A binder to this site had to reconcile two kinds of chemistry. The target, an RNA polymerase sigma-70 region 4 domain-containing protein from a bacterium of the class Clostridia, presented a largely helical surface on which greasy side chains lay among charged and polar ones. Covering the former excludes water favorably, whereas burying the latter is costly unless they find partners.

Target sequence: MENIDRKNFKNLSLKIEKLVNENSLTYNQEKIIRLRYGIDNEKPASFKEMIKILKISPKELKKEINISDRKVFNLIKSKL

Starting nanobody (VHH) sequence: EVQLVESGGGLVQAGGSLRLSCVASGITVGGGVFAWYRQPPGNERDWVATILFDRTYYADSVKGRFTVSRDNAKNTLYLQMNSLEPEDTATYYCWDFANDIWGQGTLVTVSS

In silico complex, binder last:
Amino acid sequence: MENIDRKNFKNLSLKIEKLVNENSLTYNQEKIIRLRYGIDNEKPASFKEMIKILKISPKELKKEINISDRKVFNLIKSKL
Amino acid sequence: EVQLVESGGGLVQAGGSLRLSCVASGITVGGGVFAWYRQPPGNERDWVATILFDRTYYADSVKGRFTVSRDNAKNTLYLQMNSLEPEDTATYYCWDFANDIWGQGTLVTVSS
Repeated sequence: MENIDRKNFKNLSLKIEKLVNENSLTYNQEKIIRLRYGIDNEKPASFKEMIKILKISPKELKKEINISDRKVFNLIKSKL
Repeated sequence: EVQLVESGGGLVQAGGSLRLSCVASGITVGGGVFAWYRQPPGNERDWVATILFDRTYYADSVKGRFTVSRDNAKNTLYLQMNSLEPEDTATYYCWDFANDIWGQGTLVTVSS
């Protein structure tokens, strides 16, 4: 179960990284997506970790995560 | 060996409700990206809904009528379909983005 979860997350991260590399994203959009989807790490960064790294308020981070998730959703949908 | 198996399709009268299930094996449904698509008879496969972490997204044609959810304990995705219309008639598929795996589909027929 744990090995399956890690494999599935790695596959997800790799496919998201491909989408990010194939599309024009802002520096901030890419940075948020990489942290949230764990592209450069073994796991997604937590909300608290992202606040520290990005040096933004919780309110602004919540807004940026919503924008980033919608961007990822749109990229996934367009590839089908 | 990742598998998705849809069930819950059938014949239902317009205005009725159905809940479709997508049971996953070889993967977990928690924390991933999954979607429901449908293919009306003789037509292309259309996007219905997506679940991405705790976020859900819906096609305009089903918004307010359909709800996607996941049950991590049963490793199952659900599509609750309410206020069904004849235009909802299609084979419904669940899809795992990470592994690009589709289920076999379950047929929903909505009669007027």

All structures and outcomes described here were computed by a model, and none was tested experimentally. Numbering runs sequentially along each chain and follows no antibody scheme. Each design was built on, and compared with, the best so far, termed the incumbent. Swapped residues always belong to the binder, and the residues they touch to the target.

## Design 1: position 30

Glutamate was put in place of Gly30, a CDR1 residue without steady target contact. Predicted binding was essentially unchanged, and the starting design stayed. The glutamate found no partner either, and a lost hydrogen bond from binder Thr28 to target Asp5 carried no evident cost.

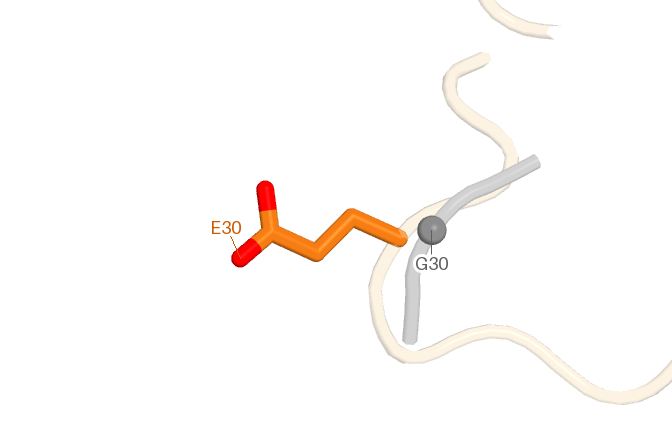
Glutamate in place of Gly30, with the old side chain gray and the new orange; target residues, blue in these close-ups, are too distant to appear. These views use one predicted model apiece and draw its polar contacts as dashes; the text counts only contacts that most of the models share.

## Design 2: positions 26, 28 and 55

CDR1 received isoleucine in place of Gly26, which grazed Ile4, and asparagine in place of Thr28, which hydrogen-bonded to Asp5. In CDR2, valine stood in place of Arg55, which hydrogen-bonded to Asn66 and formed a salt bridge with Asp69. The design underperformed in silico. Ile26 packed on Ile4 and Asn28 kept its bond, but Val55 made only glancing contact, and binder Leu52 left target Val72 and Phe73. These CDR2 losses probably outweighed the gain.

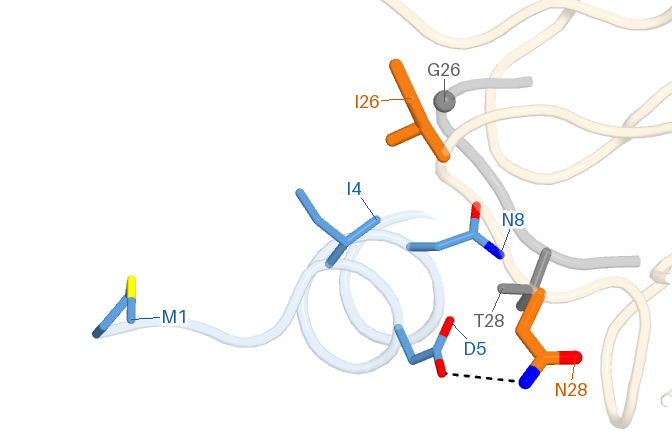
Asparagine in place of Thr28 and isoleucine in place of Gly26, near target Ile4, Asp5 and Asn8.

## Design 3: positions 27, 33 and 57

Leucine went in place of Ile27, which lay against Asn8, isoleucine in place of Val33, which touched Leu12, and phenylalanine in place of Tyr57, which rested on Arg70 and Phe73. Predicted binding was stronger, making this the incumbent. Leu27 only brushed the target and Phe57 retained both partners, while Ile33 reached Ile76 as well as Leu12. Fuller hydrophobic coverage was a plausible cause, although no swap was isolated.

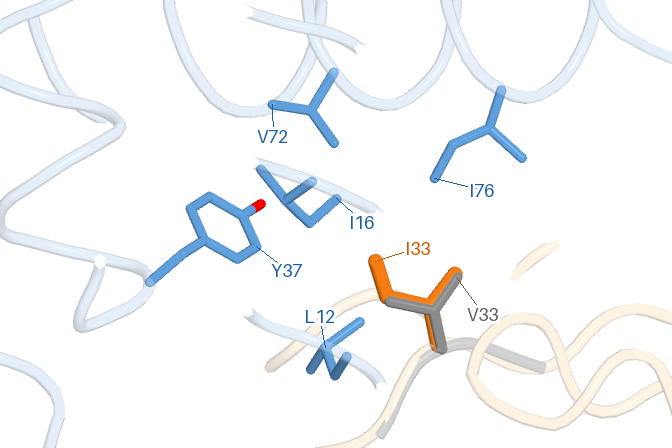
Isoleucine in place of Val33, among target Leu12, Ile16, Tyr37, Val72 and Ile76.

## Design 4: positions 57 and 97

Histidine in place of Phe57 changed the ring lying on Arg70 and Phe73. Methionine in place of Phe97 altered a CDR3 residue that packed on Leu12, Lys15, Ile16, Leu19 and Ile76 and made a backbone hydrogen bond to Lys15. The pair was predicted to diminish binding sharply. No reliable pose emerged, perhaps because a polar ring and a flexible chain were poor substitutes for two rigid, nonpolar rings.

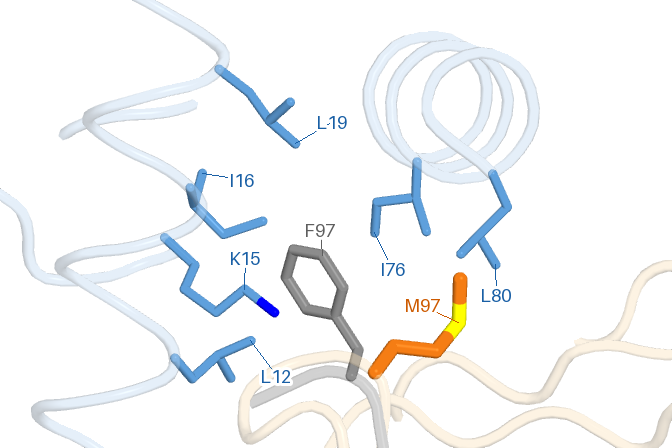
Methionine in place of Phe97, overlaid on the earlier pose near target Leu12, Ile16, Leu19 and Ile76.

## Design 5: positions 33 and 99

Valine returned in place of Ile33, which contacted Leu12 and Ile76, and serine came in place of Asn99, a CDR3 hydrogen-bond partner of Asn11. This design underperformed the incumbent in silico. Val33 kept both contacts, but Ser99 scarcely reached Asn11. The lost hydrogen bond was the most visible explanation, though the smaller valine may have contributed.

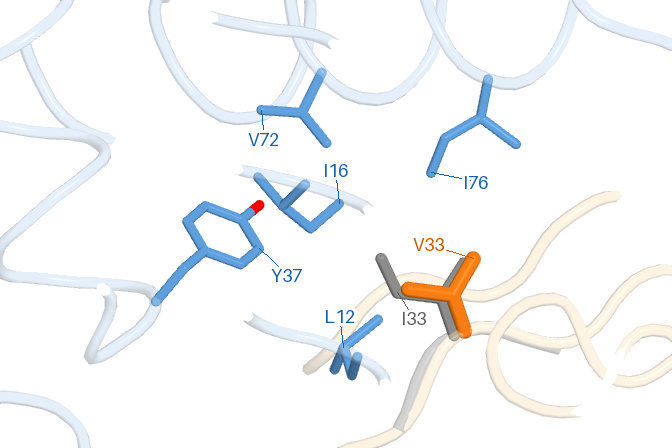
Valine in place of Ile33, beside target Leu12 and Ile76.

## Design 6: position 53

The sole swap was lysine in place of Phe53, a CDR2 residue packed against the target's Arg36 and Tyr37. It was predicted to boost binding and was carried forward. Lysine packed on the same two residues, so the contacts did not explain the gain. Its hydrocarbon stem and water-compatible tip may have suited this polar spot better.

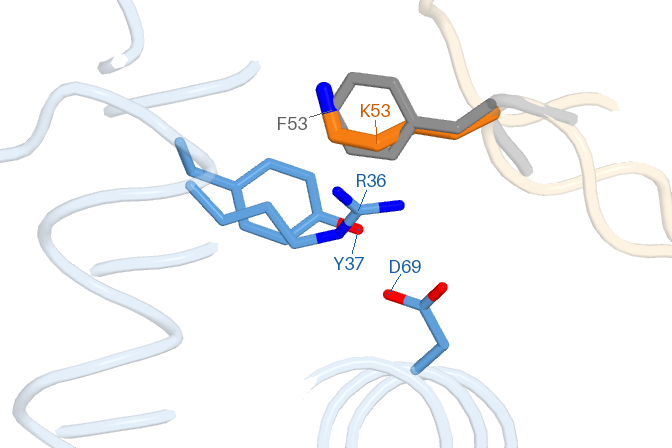
Lysine in place of Phe53, with target Arg36, Tyr37 and Asp69.

## Design 7: positions 55, 97 and 100

Threonine was introduced in place of Arg55, the partner of Asn66 and Asp69, isoleucine in place of Phe97, with its hydrophobic contacts, and arginine in place of Asp100, which grazed Lys15. Predicted binding was far weaker, and the complex could not be modelled with confidence. Isoleucine may have underfilled the ring's space, and arginine may have repelled target Lys15.

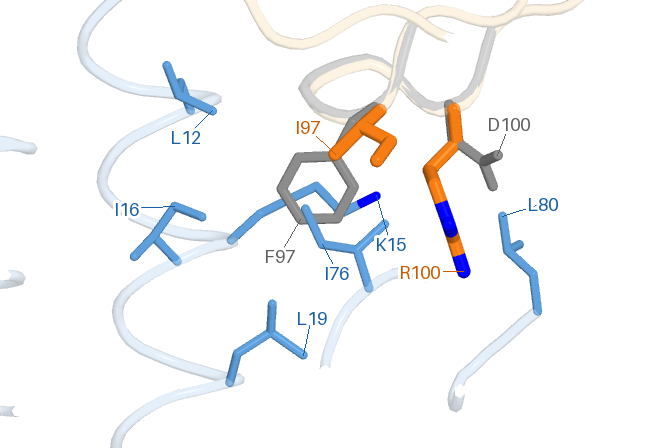
Isoleucine in place of Phe97 and arginine in place of Asp100, overlaid on the earlier pose near target Leu12, Lys15 and Ile76.

## Design 8: positions 55 and 56

Serine was put in place of Arg55, which bonded to Asn66 and Asp69 but lay close to the like-charged Arg70. Leucine went in place of Thr56, which had no steady contact. The design outperformed the incumbent in silico and succeeded it. Ser55 hydrogen-bonded to Asp69, while Leu56 stayed clear of the target. Serine plausibly satisfied the carboxylate without the repulsion, although an indirect effect of leucine remained possible.

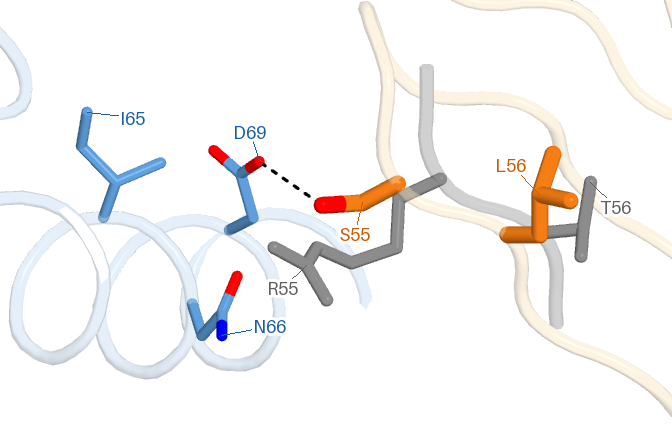
Serine in place of Arg55 and leucine in place of Thr56, near target Ile65, Asn66 and Asp69.

## Design 9: positions 57 and 97

This design had arginine in place of Phe57, then touching Asp69, Arg70 and Phe73, and tyrosine in place of Phe97, still seated against Leu12, Ile16 and their neighbors. It underperformed badly in silico and gave no dependable pose. Arginine would have brought positive charge beside target Arg70, and tyrosine a hydroxyl into greasy surroundings; either could have been responsible.

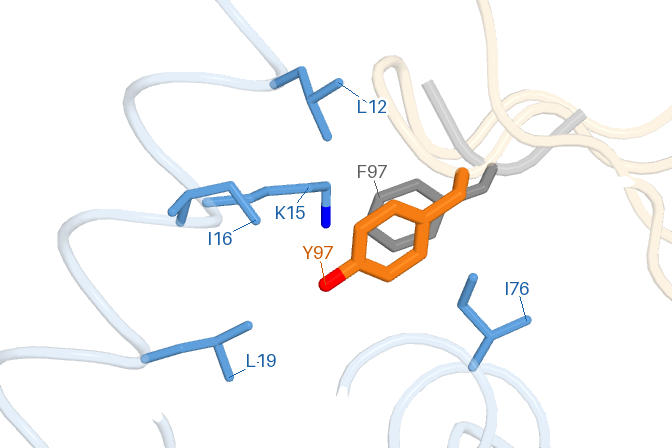
Tyrosine in place of Phe97, among target Leu12, Lys15, Ile16, Leu19 and Ile76.

## Design 10: positions 27, 52 and 53

Isoleucine appeared in place of Leu27, which brushed Ile4 and Asn8, and in place of Leu52, which packed on Asp69, Val72 and Phe73. Glutamine went in place of Lys53, which by now hydrogen-bonded to the backbone of Arg36 besides packing on it and target Tyr37. Predicted binding was weaker. Ile27 packed on Asn8 and Ile52 kept its partners, but Gln53 lost both the bond and the tyrosine contact, making it the likeliest cause.

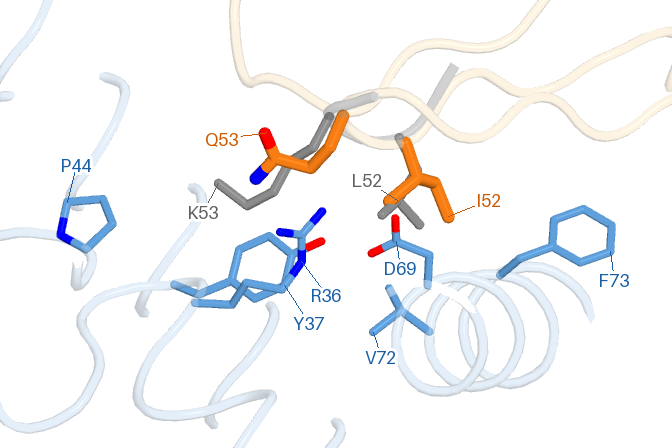
Isoleucine in place of Leu52 and glutamine in place of Lys53, near target Arg36, Tyr37, Val72 and Phe73.

## Design 11: positions 55 and 95

Histidine in place of Ser55, the partner of Asp69, accompanied leucine in place of Trp95, a CDR3 residue covering Ile76 and Leu80. The swaps were predicted to diminish binding. His55 bonded to both Asn66 and Asp69, and binder Asp100 gained a salt bridge to target Lys15. However, Leu95 made no steady contact, and binder Phe97 slipped off target Ile16. The polar gains apparently could not repay the lost hydrophobic packing.

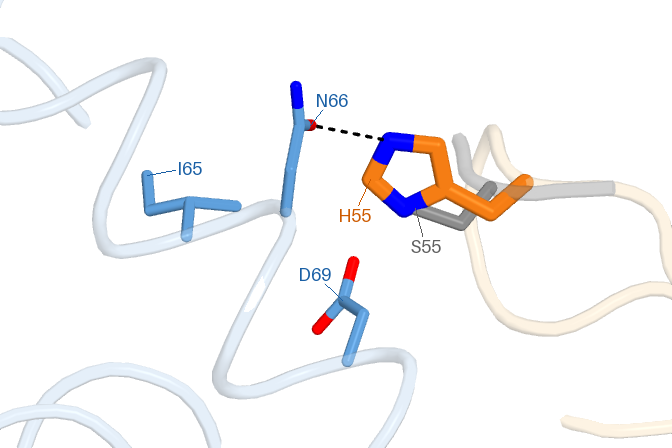
Histidine in place of Ser55, with target Ile65, Asn66 and Asp69.

## Design 12: positions 52, 57 and 97

Glutamine stood in place of Leu52 and tyrosine in place of Phe57, both of which touched Phe73, with serine in place of Phe97, which spanned Leu12 to Leu19 and Ile76. Predicted binding was much weaker, and the binder's placement became uncertain. Every swap added polarity against a largely nonpolar patch, and serine presumably left a void.

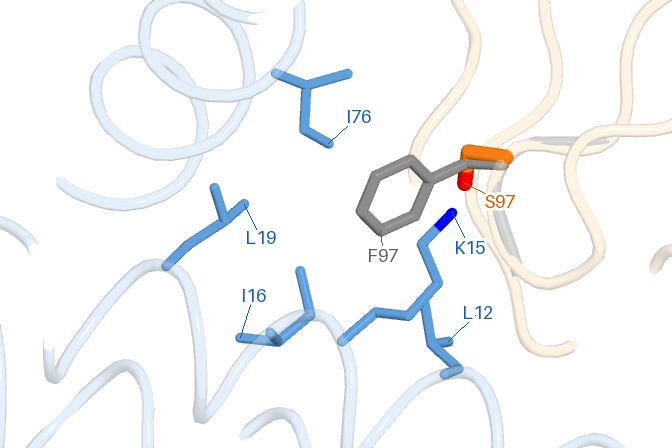
Serine in place of Phe97, overlaid on the earlier pose near target Leu12, Ile16, Leu19 and Ile76.

## Design 13: positions 52 and 54

Phenylalanine was tried in place of Leu52, which met Asp69, Val72 and Phe73, with tyrosine in place of Asp54, which grazed Arg36. The design underperformed by a wide margin in silico. Phe52 kept those partners and Tyr54 reached Ile65, but binder Lys53 lost its hold on target Arg36 and Tyr37. The added bulk may have displaced the loop.

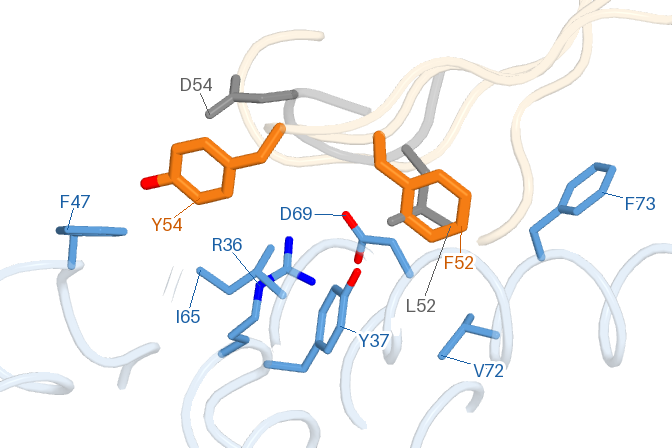
Phenylalanine in place of Leu52 and tyrosine in place of Asp54, near target Arg36, Ile65, Val72 and Phe73.

## Design 14: position 52

Isoleucine in place of Leu52, the residue against Asp69, Val72 and Phe73, was examined alone. Predicted binding hardly moved, and the incumbent was retained. The isomer made the same contacts, suggesting that the loss in design 10 arose from its other swaps.

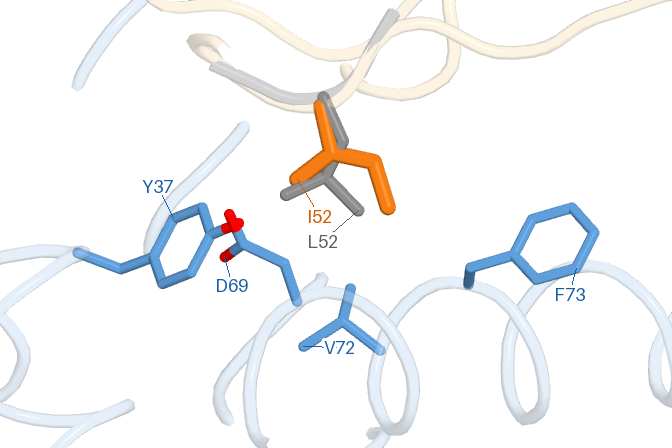
Isoleucine in place of Leu52, with target Tyr37, Asp69, Val72 and Phe73.

## Design 15: positions 31 and 52

Serine went in place of Gly31, a CDR1 residue brushing Leu12, and tyrosine in place of Leu52, beside Val72 and Phe73. Together they were predicted to diminish binding greatly, leaving no trustworthy pose. As in design 13, a ring at position 52 may have been too large, though losing glycine could also have strained CDR1.

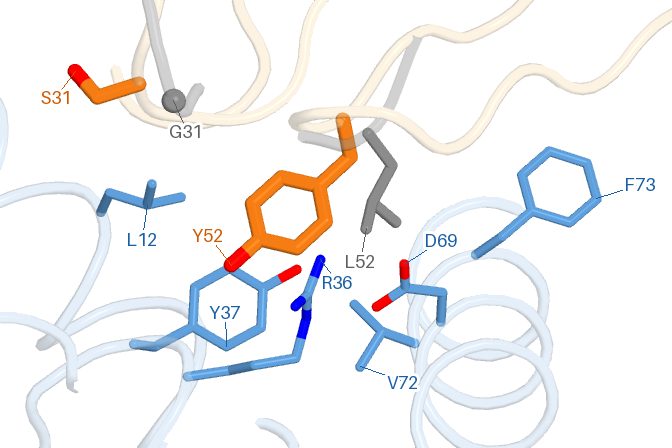
Tyrosine in place of Leu52 and serine in place of Gly31, overlaid on the earlier pose near target Leu12, Val72 and Phe73.

## Design 16: positions 28, 97 and 98

Arginine came in place of Thr28, the partner of Asp5, histidine in place of Phe97, in its hydrophobic seat, and proline in place of Ala98, which packed on Asn11 and Leu12. Predicted binding was far weaker. Arg28 only skimmed the target, and Pro98 moved onto Asn8 and Phe9. His97 hydrogen-bonded to Lys15 but abandoned Leu12, Ile16 and Leu19, while binder Trp95 and Asn99 lost target Ile76 and Asn11, respectively. The polar ring, the proline or both had probably unseated CDR3.

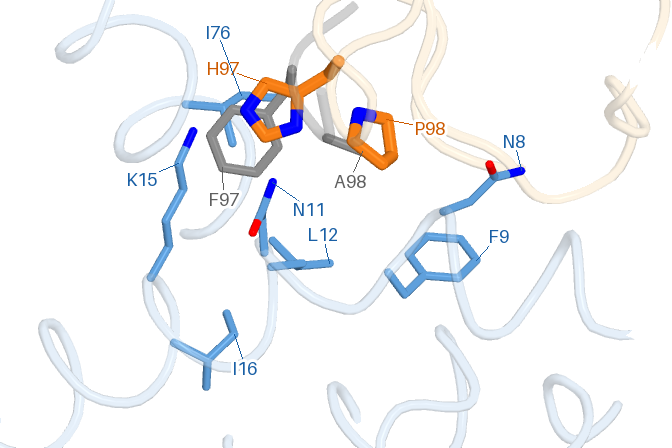
Histidine in place of Phe97 and proline in place of Ala98, near target Asn11, Leu12, Lys15 and Ile76.

## Design 17: positions 53 and 97

Tyrosine in place of Lys53, which bonded to the Arg36 backbone, was paired with lysine in place of Phe97, which lay among aliphatic residues and Lys15. The design underperformed severely in silico, with no credible pose. Placing a charge against hydrophobic groups and beside another lysine was probably costly, and the CDR2 swap may have added to the penalty.

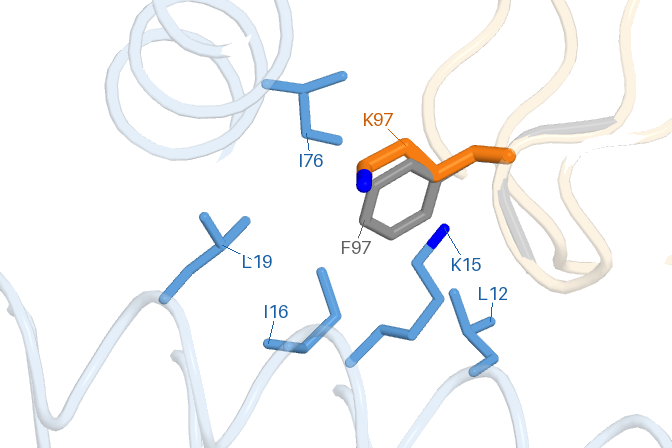
Lysine in place of Phe97, overlaid on the earlier pose near target Leu12, Lys15, Ile16 and Ile76.

## Design 18: positions 26, 33 and 50

Isoleucine went in place of Gly26, which grazed Ile4 and Asn8, glycine in place of Ile33, by then touching target Leu12, Tyr37 and Ile76, and serine in place of Thr50, a CDR2 contact of Phe73. The swaps were predicted to diminish binding steeply, and the pose was unresolved. Trimming two side chains likely hollowed out the interface.

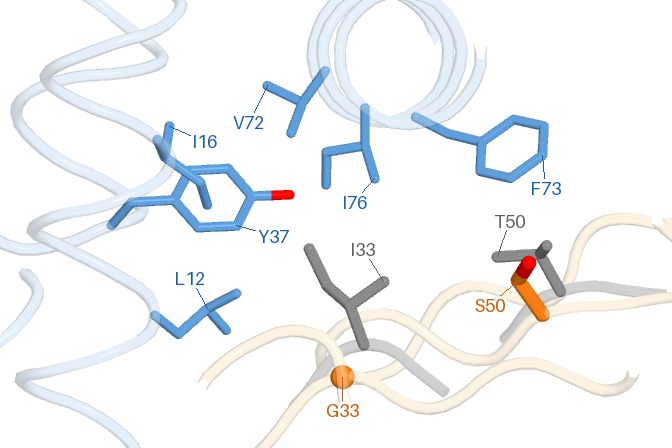
Glycine in place of Ile33 and serine in place of Thr50, near target Leu12, Tyr37, Phe73 and Ile76.

## Design 19: positions 53, 55 and 99

Glutamate stood in place of Lys53, arginine in place of Ser55 and serine in place of Asn99. The old residues had hydrogen-bonded, respectively, to the Arg36 backbone, to Asp69, and to Asn8 and Asn11. Predicted binding was much weaker, and no convincing pose was found. Glutamate cannot donate to a backbone carbonyl, and the other swaps revisited residues present in weaker designs, so the effects may have accumulated.

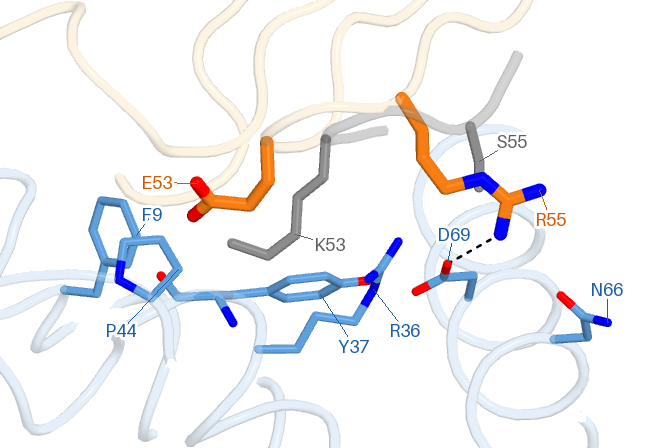
Arginine in place of Ser55 and glutamate in place of Lys53, near target Arg36, Tyr37, Asn66 and Asp69.

## What the target favored

Design 8 was the best overall, combining Leu27, Ile33, Lys53, Ser55, Leu56 and Phe57. It far outperformed the starting nanobody in silico, and its interface was modelled with confidence.

Its sequence was: EVQLVESGGGLVQAGGSLRLSCVASGLTVGGGIFAWYRQPPGNERDWVATILKDSLFYADSVKGRFTVSRDNAKNTLYLQMNSLEPEDTATYYCWDFANDIWGQGTLVTVSS

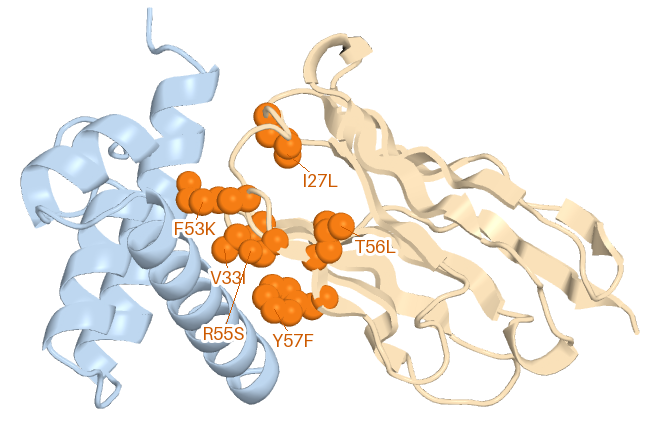
The whole final complex, with the target pale blue, the binder pale orange and side chains that differ from the start as orange spheres.

The predictions favored a hydrophobic center. Binder Phe97 covered target Leu12, Ile16, Leu19 and Ile76, and every design replacing it fared far worse, although none changed it alone. Around it, the preferred binder residues were a large ring at 95, a branched aliphatic at 33, leucine or isoleucine at 52, and phenylalanine at 57. Threonine at 50 and the untested framework residues Trp47 and Tyr37 completed the packing on target Phe73 and Leu80.

At the rim, the predictions favored well-placed hydrogen bonds: binder Lys53 to the target's Arg36 backbone, Ser55 to Asp69, and Asn99 to Asn8 and Asn11. They argued against shrinking or adding polarity to the central side chains, crowding position 52 with a ring, bringing positive charge toward target Lys15 or Arg70, and trading hydrophobic packing for extra polar contacts.